# Substitutions in a minibinder for the FAN GRAM domain

The target is the GRAM domain of human protein FAN.

Target sequence: RLARTSFDKNRFQNISEKLHMECKAEMVTPLVTNPGHVCITDTNLYFQPLNGYPKPVVQITLQDVRRIYKRR

Starting binder: SDRLIKRILPAIKKLLKEFAKKNGLKLSEKEIDKIAENTLIVIGFLVFYYNPDETITTTARVTVPLPKGKEVTFTVTIDPNDDFTMTAN

Backbone model:
Amino acid sequence: RLARTSFDKNRFQNISEKLHMECKAEMVTPLVTNPGHVCITDTNLYFQPLNGYPKPVVQITLQDVRRIYKRR
Amino acid sequence: SDRLIKRILPAIKKLLKEFAKKNGLKLSEKEIDKIAENTLIVIGFLVFYYNPDETITTTARVTVPLPKGKEVTFTVTIDPNDDFTMTAN
Repeated sequence: RLARTSFDKNRFQNISEKLHMECKAEMVTPLVTNPGHVCITDTNLYFQPLNGYPKPVVQITLQDVRRIYKRR
Repeated sequence: SDRLIKRILPAIKKLLKEFAKKNGLKLSEKEIDKIAENTLIVIGFLVFYYNPDETITTTARVTVPLPKGKEVTFTVTIDPNDDFTMTAN
């Protein structure tokens, strides 16, 4: 048994959301490393940090993620 | 603009195709497109959500599950000048 925290599907905004991908992810800067689990559904991205902080799951619509890209 | 995104997506697809061939995985074009698009979404989130001012060099690592129990890790580094490097292992 692996003692890994997986993303709890009951935390989806809609329980009927279809999971498209779950992956491990890590962002590294000179100041900080943010490892976590990412789930992509048909409408949302969810990110759950692993740093031992039970922070709320970050939830953002896929439409809003695309708006973040367009800033560049 | 989304010019950086337009360059990253093809790189993901190329690296994914190369990784699949090297590892004996037969991925359809539909599977490649879907995996690459989802991977791009994760990279975009990691890089821009945590560096909204785009003032520092960031590295995103994304480990994506593939068929037959395989996985691939994309490592992408993006600098403030929108230059990037990427590998898949």

All structures and changes in binding described here come from computation rather than measurement.

## Phe45Ala

Q: Does predicted binding get worse or better with Phe45Ala?

A: Worse, most likely. Phe45, in the binder's second helix, touches target Leu45, Phe47, Val58 and Ile60. Alanine reaches only Leu45, presumably leaving this hydrophobic patch underfilled.

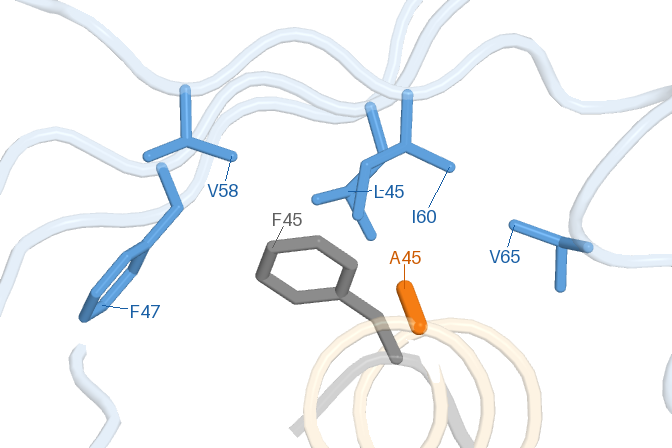
Phe45Ala (old side chain gray, new orange) near target Leu45, Phe47 and Ile60 (blue). Only one of the repeated predictions is pictured each time, with dashes for its possible hydrogen bonds; the text counts only contacts that most of the models share.

## Leu46Lys

Q: Does Leu46Lys weaken or strengthen the modelled grip?

A: Neither, it is essentially unchanged. Lysine keeps this helix position's contacts with target Ala25 and Met27, adds Glu26 and hydrogen-bonds to the Asn34 backbone. Its long hydrocarbon stem may stand in for leucine.

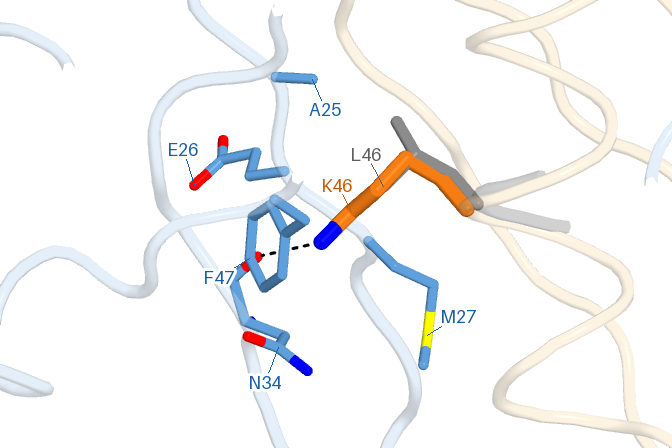
Leu46Lys near target Ala25, Met27 and Asn34.

## Arg61Trp

Q: Is predicted binding preserved, improved or reduced following Arg61Trp?

A: Preserved. This first-strand position loses its salt bridge to target Glu26 but keeps their backbone hydrogen bond, suggesting the charge is dispensable.

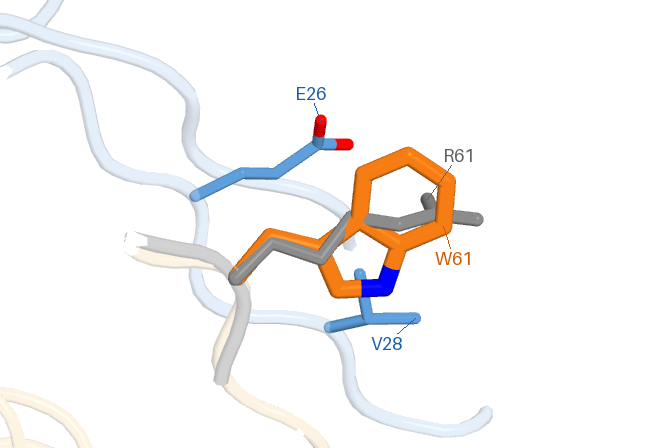
Arg61Trp beside target Glu26 and Val28.

## Tyr50Ile/Arg61Lys

Q: Should binding get worse or better with Tyr50Ile/Arg61Lys?

A: Most likely neither, by prediction. In the second helix, isoleucine keeps tyrosine's contact with target Met27 and adds Phe47. Lysine retains the backbone bond to target Glu26 without the salt bridge.

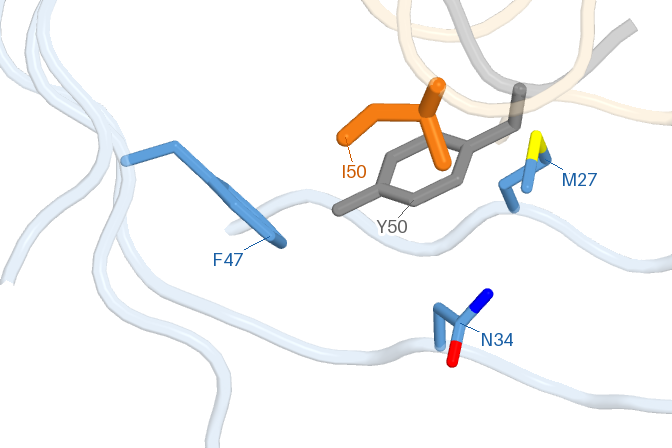
Tyr50Ile near target Met27 and Phe47.

## Thr59Arg

Q: Does Thr59Arg loosen or tighten the computed grip?

A: Neither, it stays about the same. This strand position bonds to target Val28 backbone to backbone, which arginine also allows.

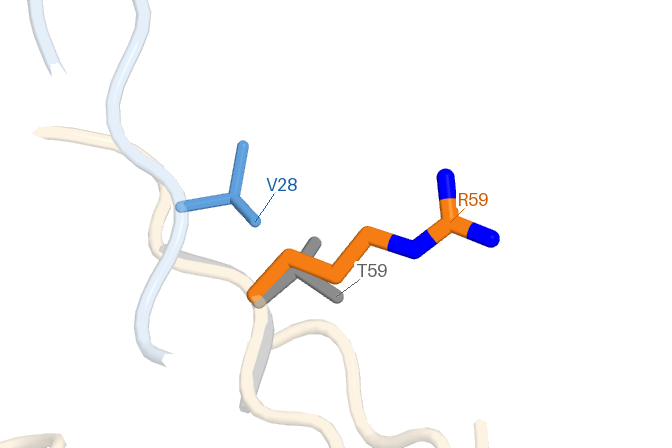
Thr59Arg beside target Val28.

## Val42Ile

Q: Is modelled binding preserved, improved or reduced following Val42Ile?

A: Improved. This second-helix position keeps target Val38 and Ile40 and loses Cys23, while binder Ile41 gains target Val65. The extra methyl group may fit the hydrophobic surface more snugly. This variant replaces the starting design as the current lead.

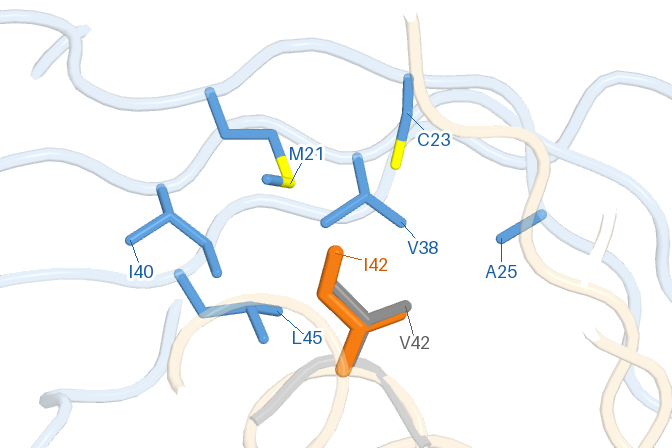
Val42Ile near target Cys23, Val38 and Ile40.

## Ile42Asn

Q: Does predicted binding get worse or better with Ile42Asn?

A: Far worse. Isoleucine rests against target Val38 and Ile40, whereas with asparagine the binder cannot be placed reliably. Burying a polar amide there is probably costly.

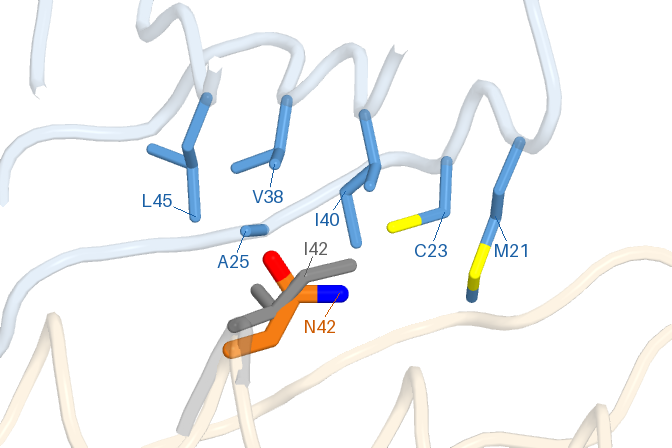
Ile42Asn near target Val38 and Ile40.

## Phe45Tyr/Ile56Ser

Q: Does Phe45Tyr/Ile56Ser weaken or strengthen the expected grip?

A: Weakens it. Tyrosine keeps phenylalanine's partners but brings a hydroxyl into hydrophobic surroundings, and serine gives up a binder loop's contact with target Thr29. Either could be responsible.

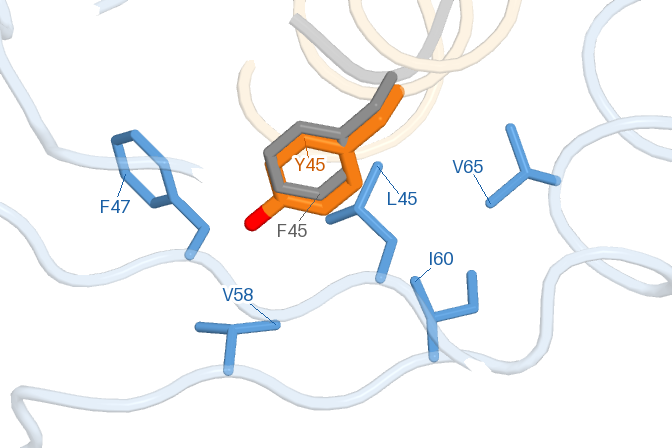
Phe45Tyr among target Leu45, Phe47, Val58 and Ile60.

## Thr59Val

Q: Is computed binding preserved, improved or reduced following Thr59Val?

A: Reduced. The backbone bond to target Val28 survives, so the contacts do not explain the loss. Since arginine is tolerated, the position may prefer a polar side chain.

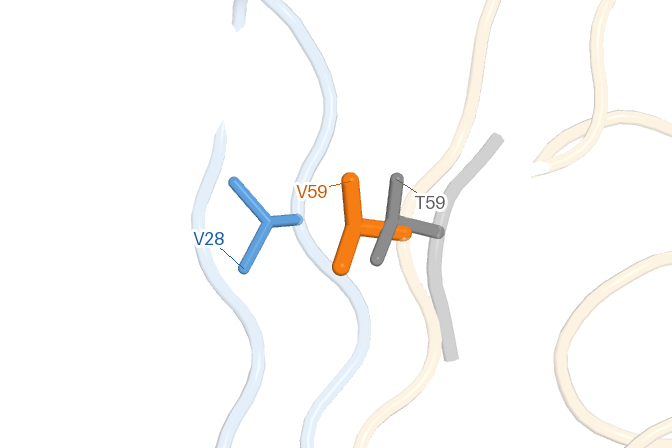
Thr59Val beside target Val28.

## Phe48Met

Q: Does modelled binding get worse or better with Phe48Met?

A: Far better. This second-helix position keeps target Ile68 and trades Tyr69 for Ile60, while binder Tyr49 gains target Phe47. Flexible methionine may settle where a rigid ring cannot. This becomes the current lead.

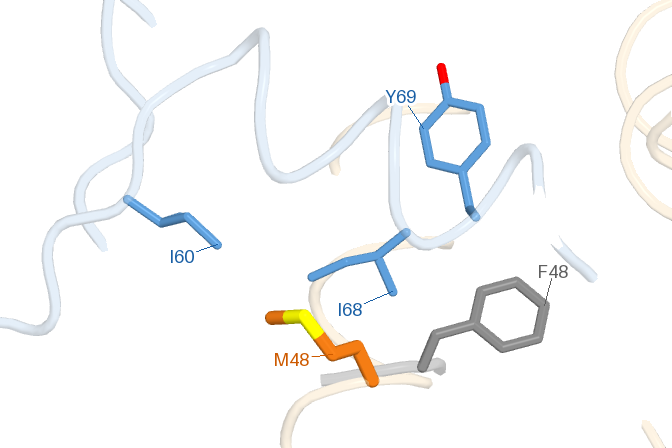
Phe48Met near target Ile60, Ile68 and Tyr69.

## Asp33Glu/Gly44Ile/Thr57Glu

Q: Does Asp33Glu/Gly44Ile/Thr57Glu weaken or strengthen the predicted grip?

A: Neither, to any real extent. Binder positions 33 (helix) and 57 (loop) still make little or no contact. Where glycine only grazes target Tyr69, isoleucine meets both it and Ile68, but binder Met48 loses target Ile60, perhaps cancelling a gain.

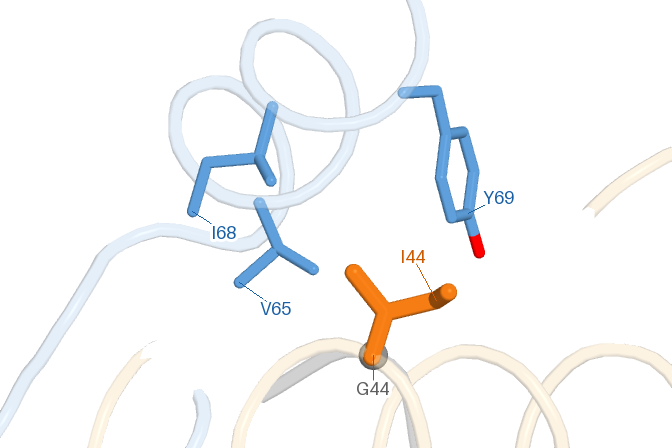
Gly44Ile facing target Ile68 and Tyr69.

## Ile35Lys/Gly44Ile/Met48Phe

Q: Is predicted binding preserved, improved or reduced following Ile35Lys/Gly44Ile/Met48Phe?

A: Slightly improved. Along the binder's second helix, Lys35 makes no lasting contact, Ile44 covers target Val65, Ile68 and Tyr69, and the restored Phe48 swaps target Ile60 for Arg72. The new packing may offset losing methionine, though no substitution is isolated. All three enter the current lead.

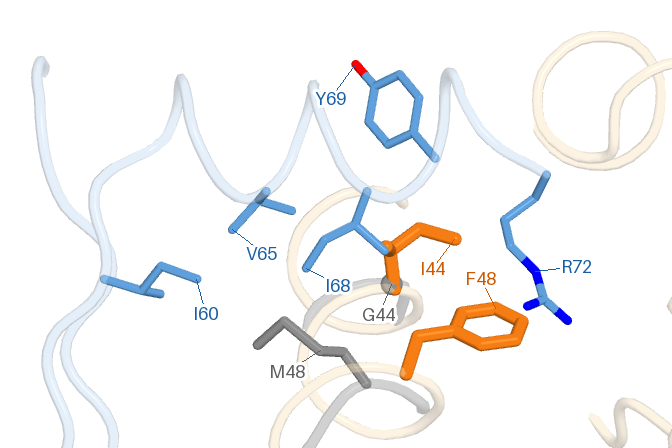
Met48Phe and Gly44Ile near target Val65, Ile68, Tyr69 and Arg72.

## Asn38Leu/Ile41Val/Phe45Asn

Q: Does computed binding get worse or better with Asn38Leu/Ile41Val/Phe45Asn?

A: Far worse. On the same helix, Leu38 adds target His20, but Val41 loses target Leu62 and Val65, and Asn45 retains only target Ile60. Lost hydrophobic packing is the likely cause, consistent with Phe45Ala.

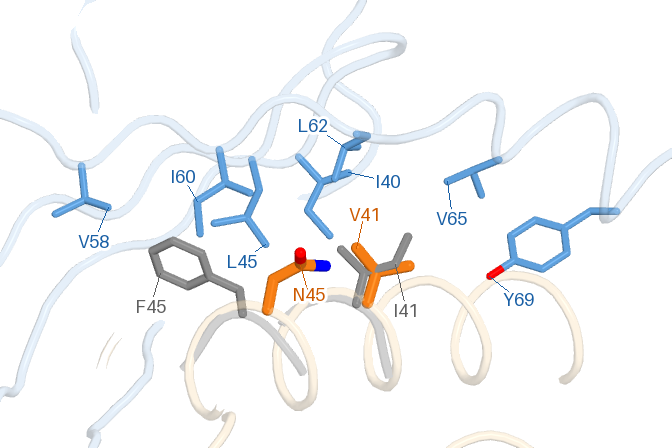
Ile41Val and Phe45Asn near target Ile40, Ile60, Leu62 and Val65.

## Ile5Trp/Asn38Trp

Q: Does Ile5Trp/Asn38Trp weaken or strengthen the modelled grip?

A: Strengthens it. In the binder's first helix, Trp5 keeps target Tyr69 and adds packing and a backbone bond with Arg72. Binder Trp38 adds target His20 to Met21 and Ile40. Either broad ring may help by covering more surface, and both join the current lead.

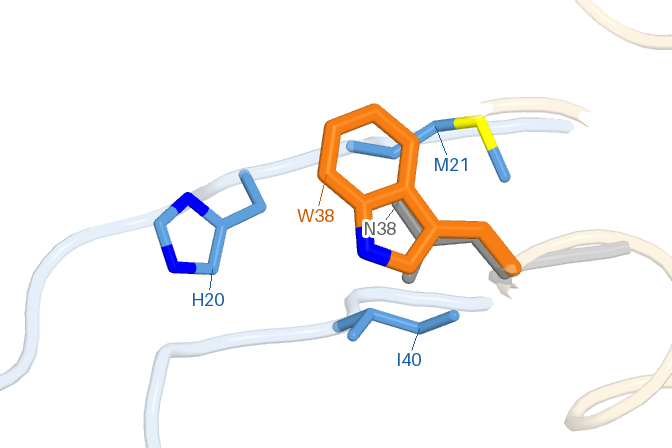
Asn38Trp near target His20, Met21 and Ile40.

## Trp5Ile/Trp38Leu/Thr58Lys

Q: Is expected binding preserved, improved or reduced following Trp5Ile/Trp38Leu/Thr58Lys?

A: Reduced. Binder positions 5 and 38 lose target Arg72 and His20 respectively, although Lys58 on the first strand adds target Thr29. This again suggests that at least one tryptophan matters.

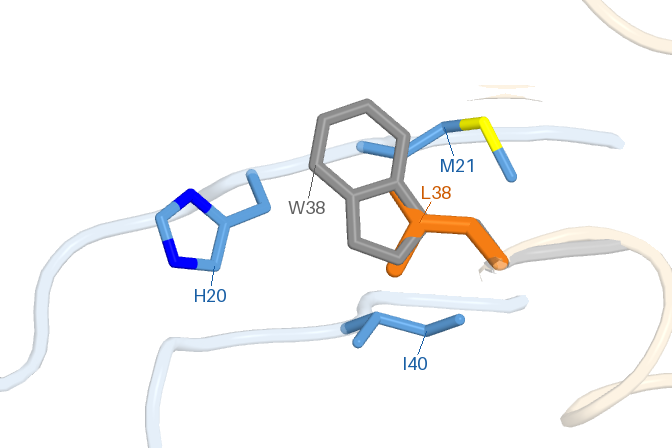
Trp38Leu near target His20, Met21 and Ile40.

## Arg3Lys/Trp38Asn/Ile44Val

Q: Does predicted binding get worse or better with Arg3Lys/Trp38Asn/Ile44Val?

A: Slightly worse. Near the binder's N-terminus, Lys3 lacks arginine's hydrogen bond to the target Arg71 backbone. Asn38 loses target His20, while Val44 keeps isoleucine's partners. Either lost contact could contribute.

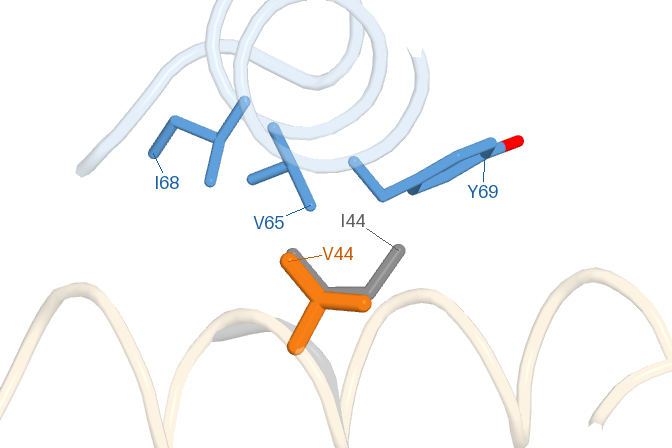
Ile44Val facing target Val65, Ile68 and Tyr69.

## Ile44Gly/Glu54Pro/Thr58Lys

Q: Does Ile44Gly/Glu54Pro/Thr58Lys loosen or tighten the computed grip?

A: Neither, it is essentially unchanged. Gly44 only brushes the target helix, Pro54 removes a binder loop's salt bridge to target Arg72, and Lys58 keeps target Met27. The losses may be minor, or offset by a new salt bridge from binder Glu37 to target Arg66.

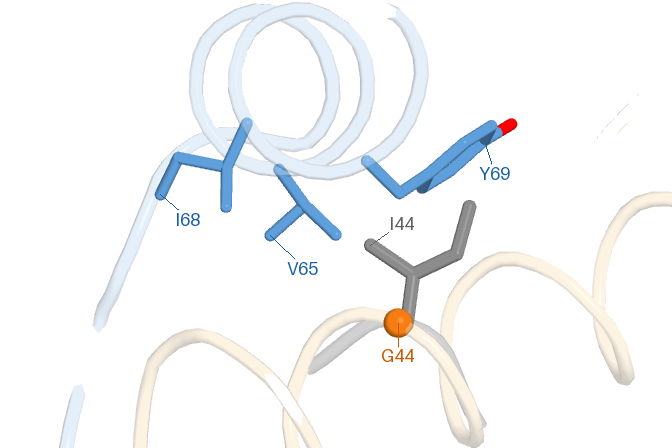
Ile44Gly facing target Val65, Ile68 and Tyr69.

## Tyr50Gln

Q: Is modelled binding preserved, improved or reduced following Tyr50Gln?

A: Reduced. Tyrosine lies against target Met27, Asn34 and Phe47. Glutamine keeps Phe47 and hydrogen-bonds to Asn34 but loses Met27. Given the earlier tolerance of isoleucine, hydrophobic contact seems to matter more than the ring itself.

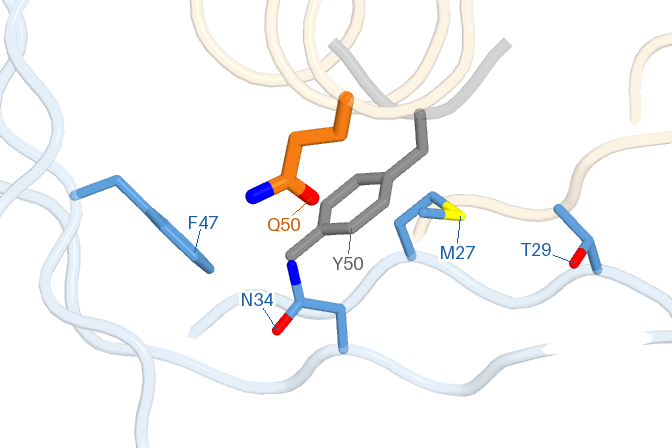
Tyr50Gln near target Met27, Asn34 and Phe47.

## What the target wants from a binder

The best design carries Ile5Trp/Ile35Lys/Asn38Trp/Val42Ile/Gly44Ile and is predicted to bind far better than the starting one.

Final binder: SDRLWKRILPAIKKLLKEFAKKNGLKLSEKEIDKKAEWTLIIIIFLVFYYNPDETITTTARVTVPLPKGKEVTFTVTIDPNDDFTMTAN

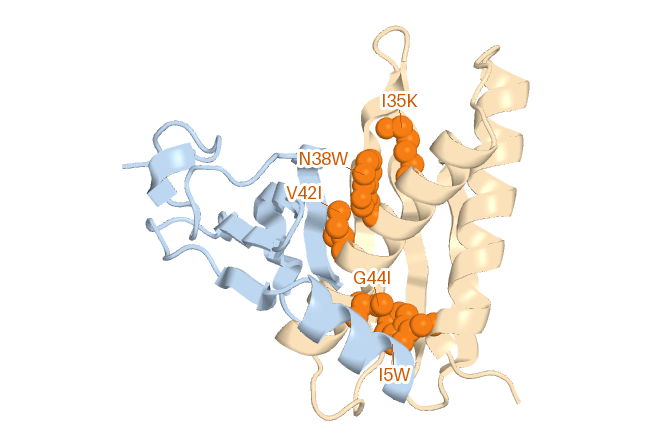
The final complex, with the target pale blue, the binder pale orange and substituted side chains as orange spheres.

The predictions favor a hydrophobic face on the binder's second helix: isoleucine at 42 against target Val38 and Ile40, phenylalanine at 45 against target Leu45, Phe47, Val58 and Ile60, and a large hydrophobic side chain at 50 against target Met27. Methionine is favored at binder position 48 when 44 is glycine, while phenylalanine serves alongside Ile44. Tryptophans at 5 and 38 are favored together, their separate contributions unknown.

Binder positions 59, 61 and 63 pair through the backbone with target Val28, Glu26 and Lys24. The side chain at 61 can vary, and 59 accepts threonine or arginine. The predictions argue against valine at 59, against polar amides at 42 and 50, and probably against small or polar residues at 45.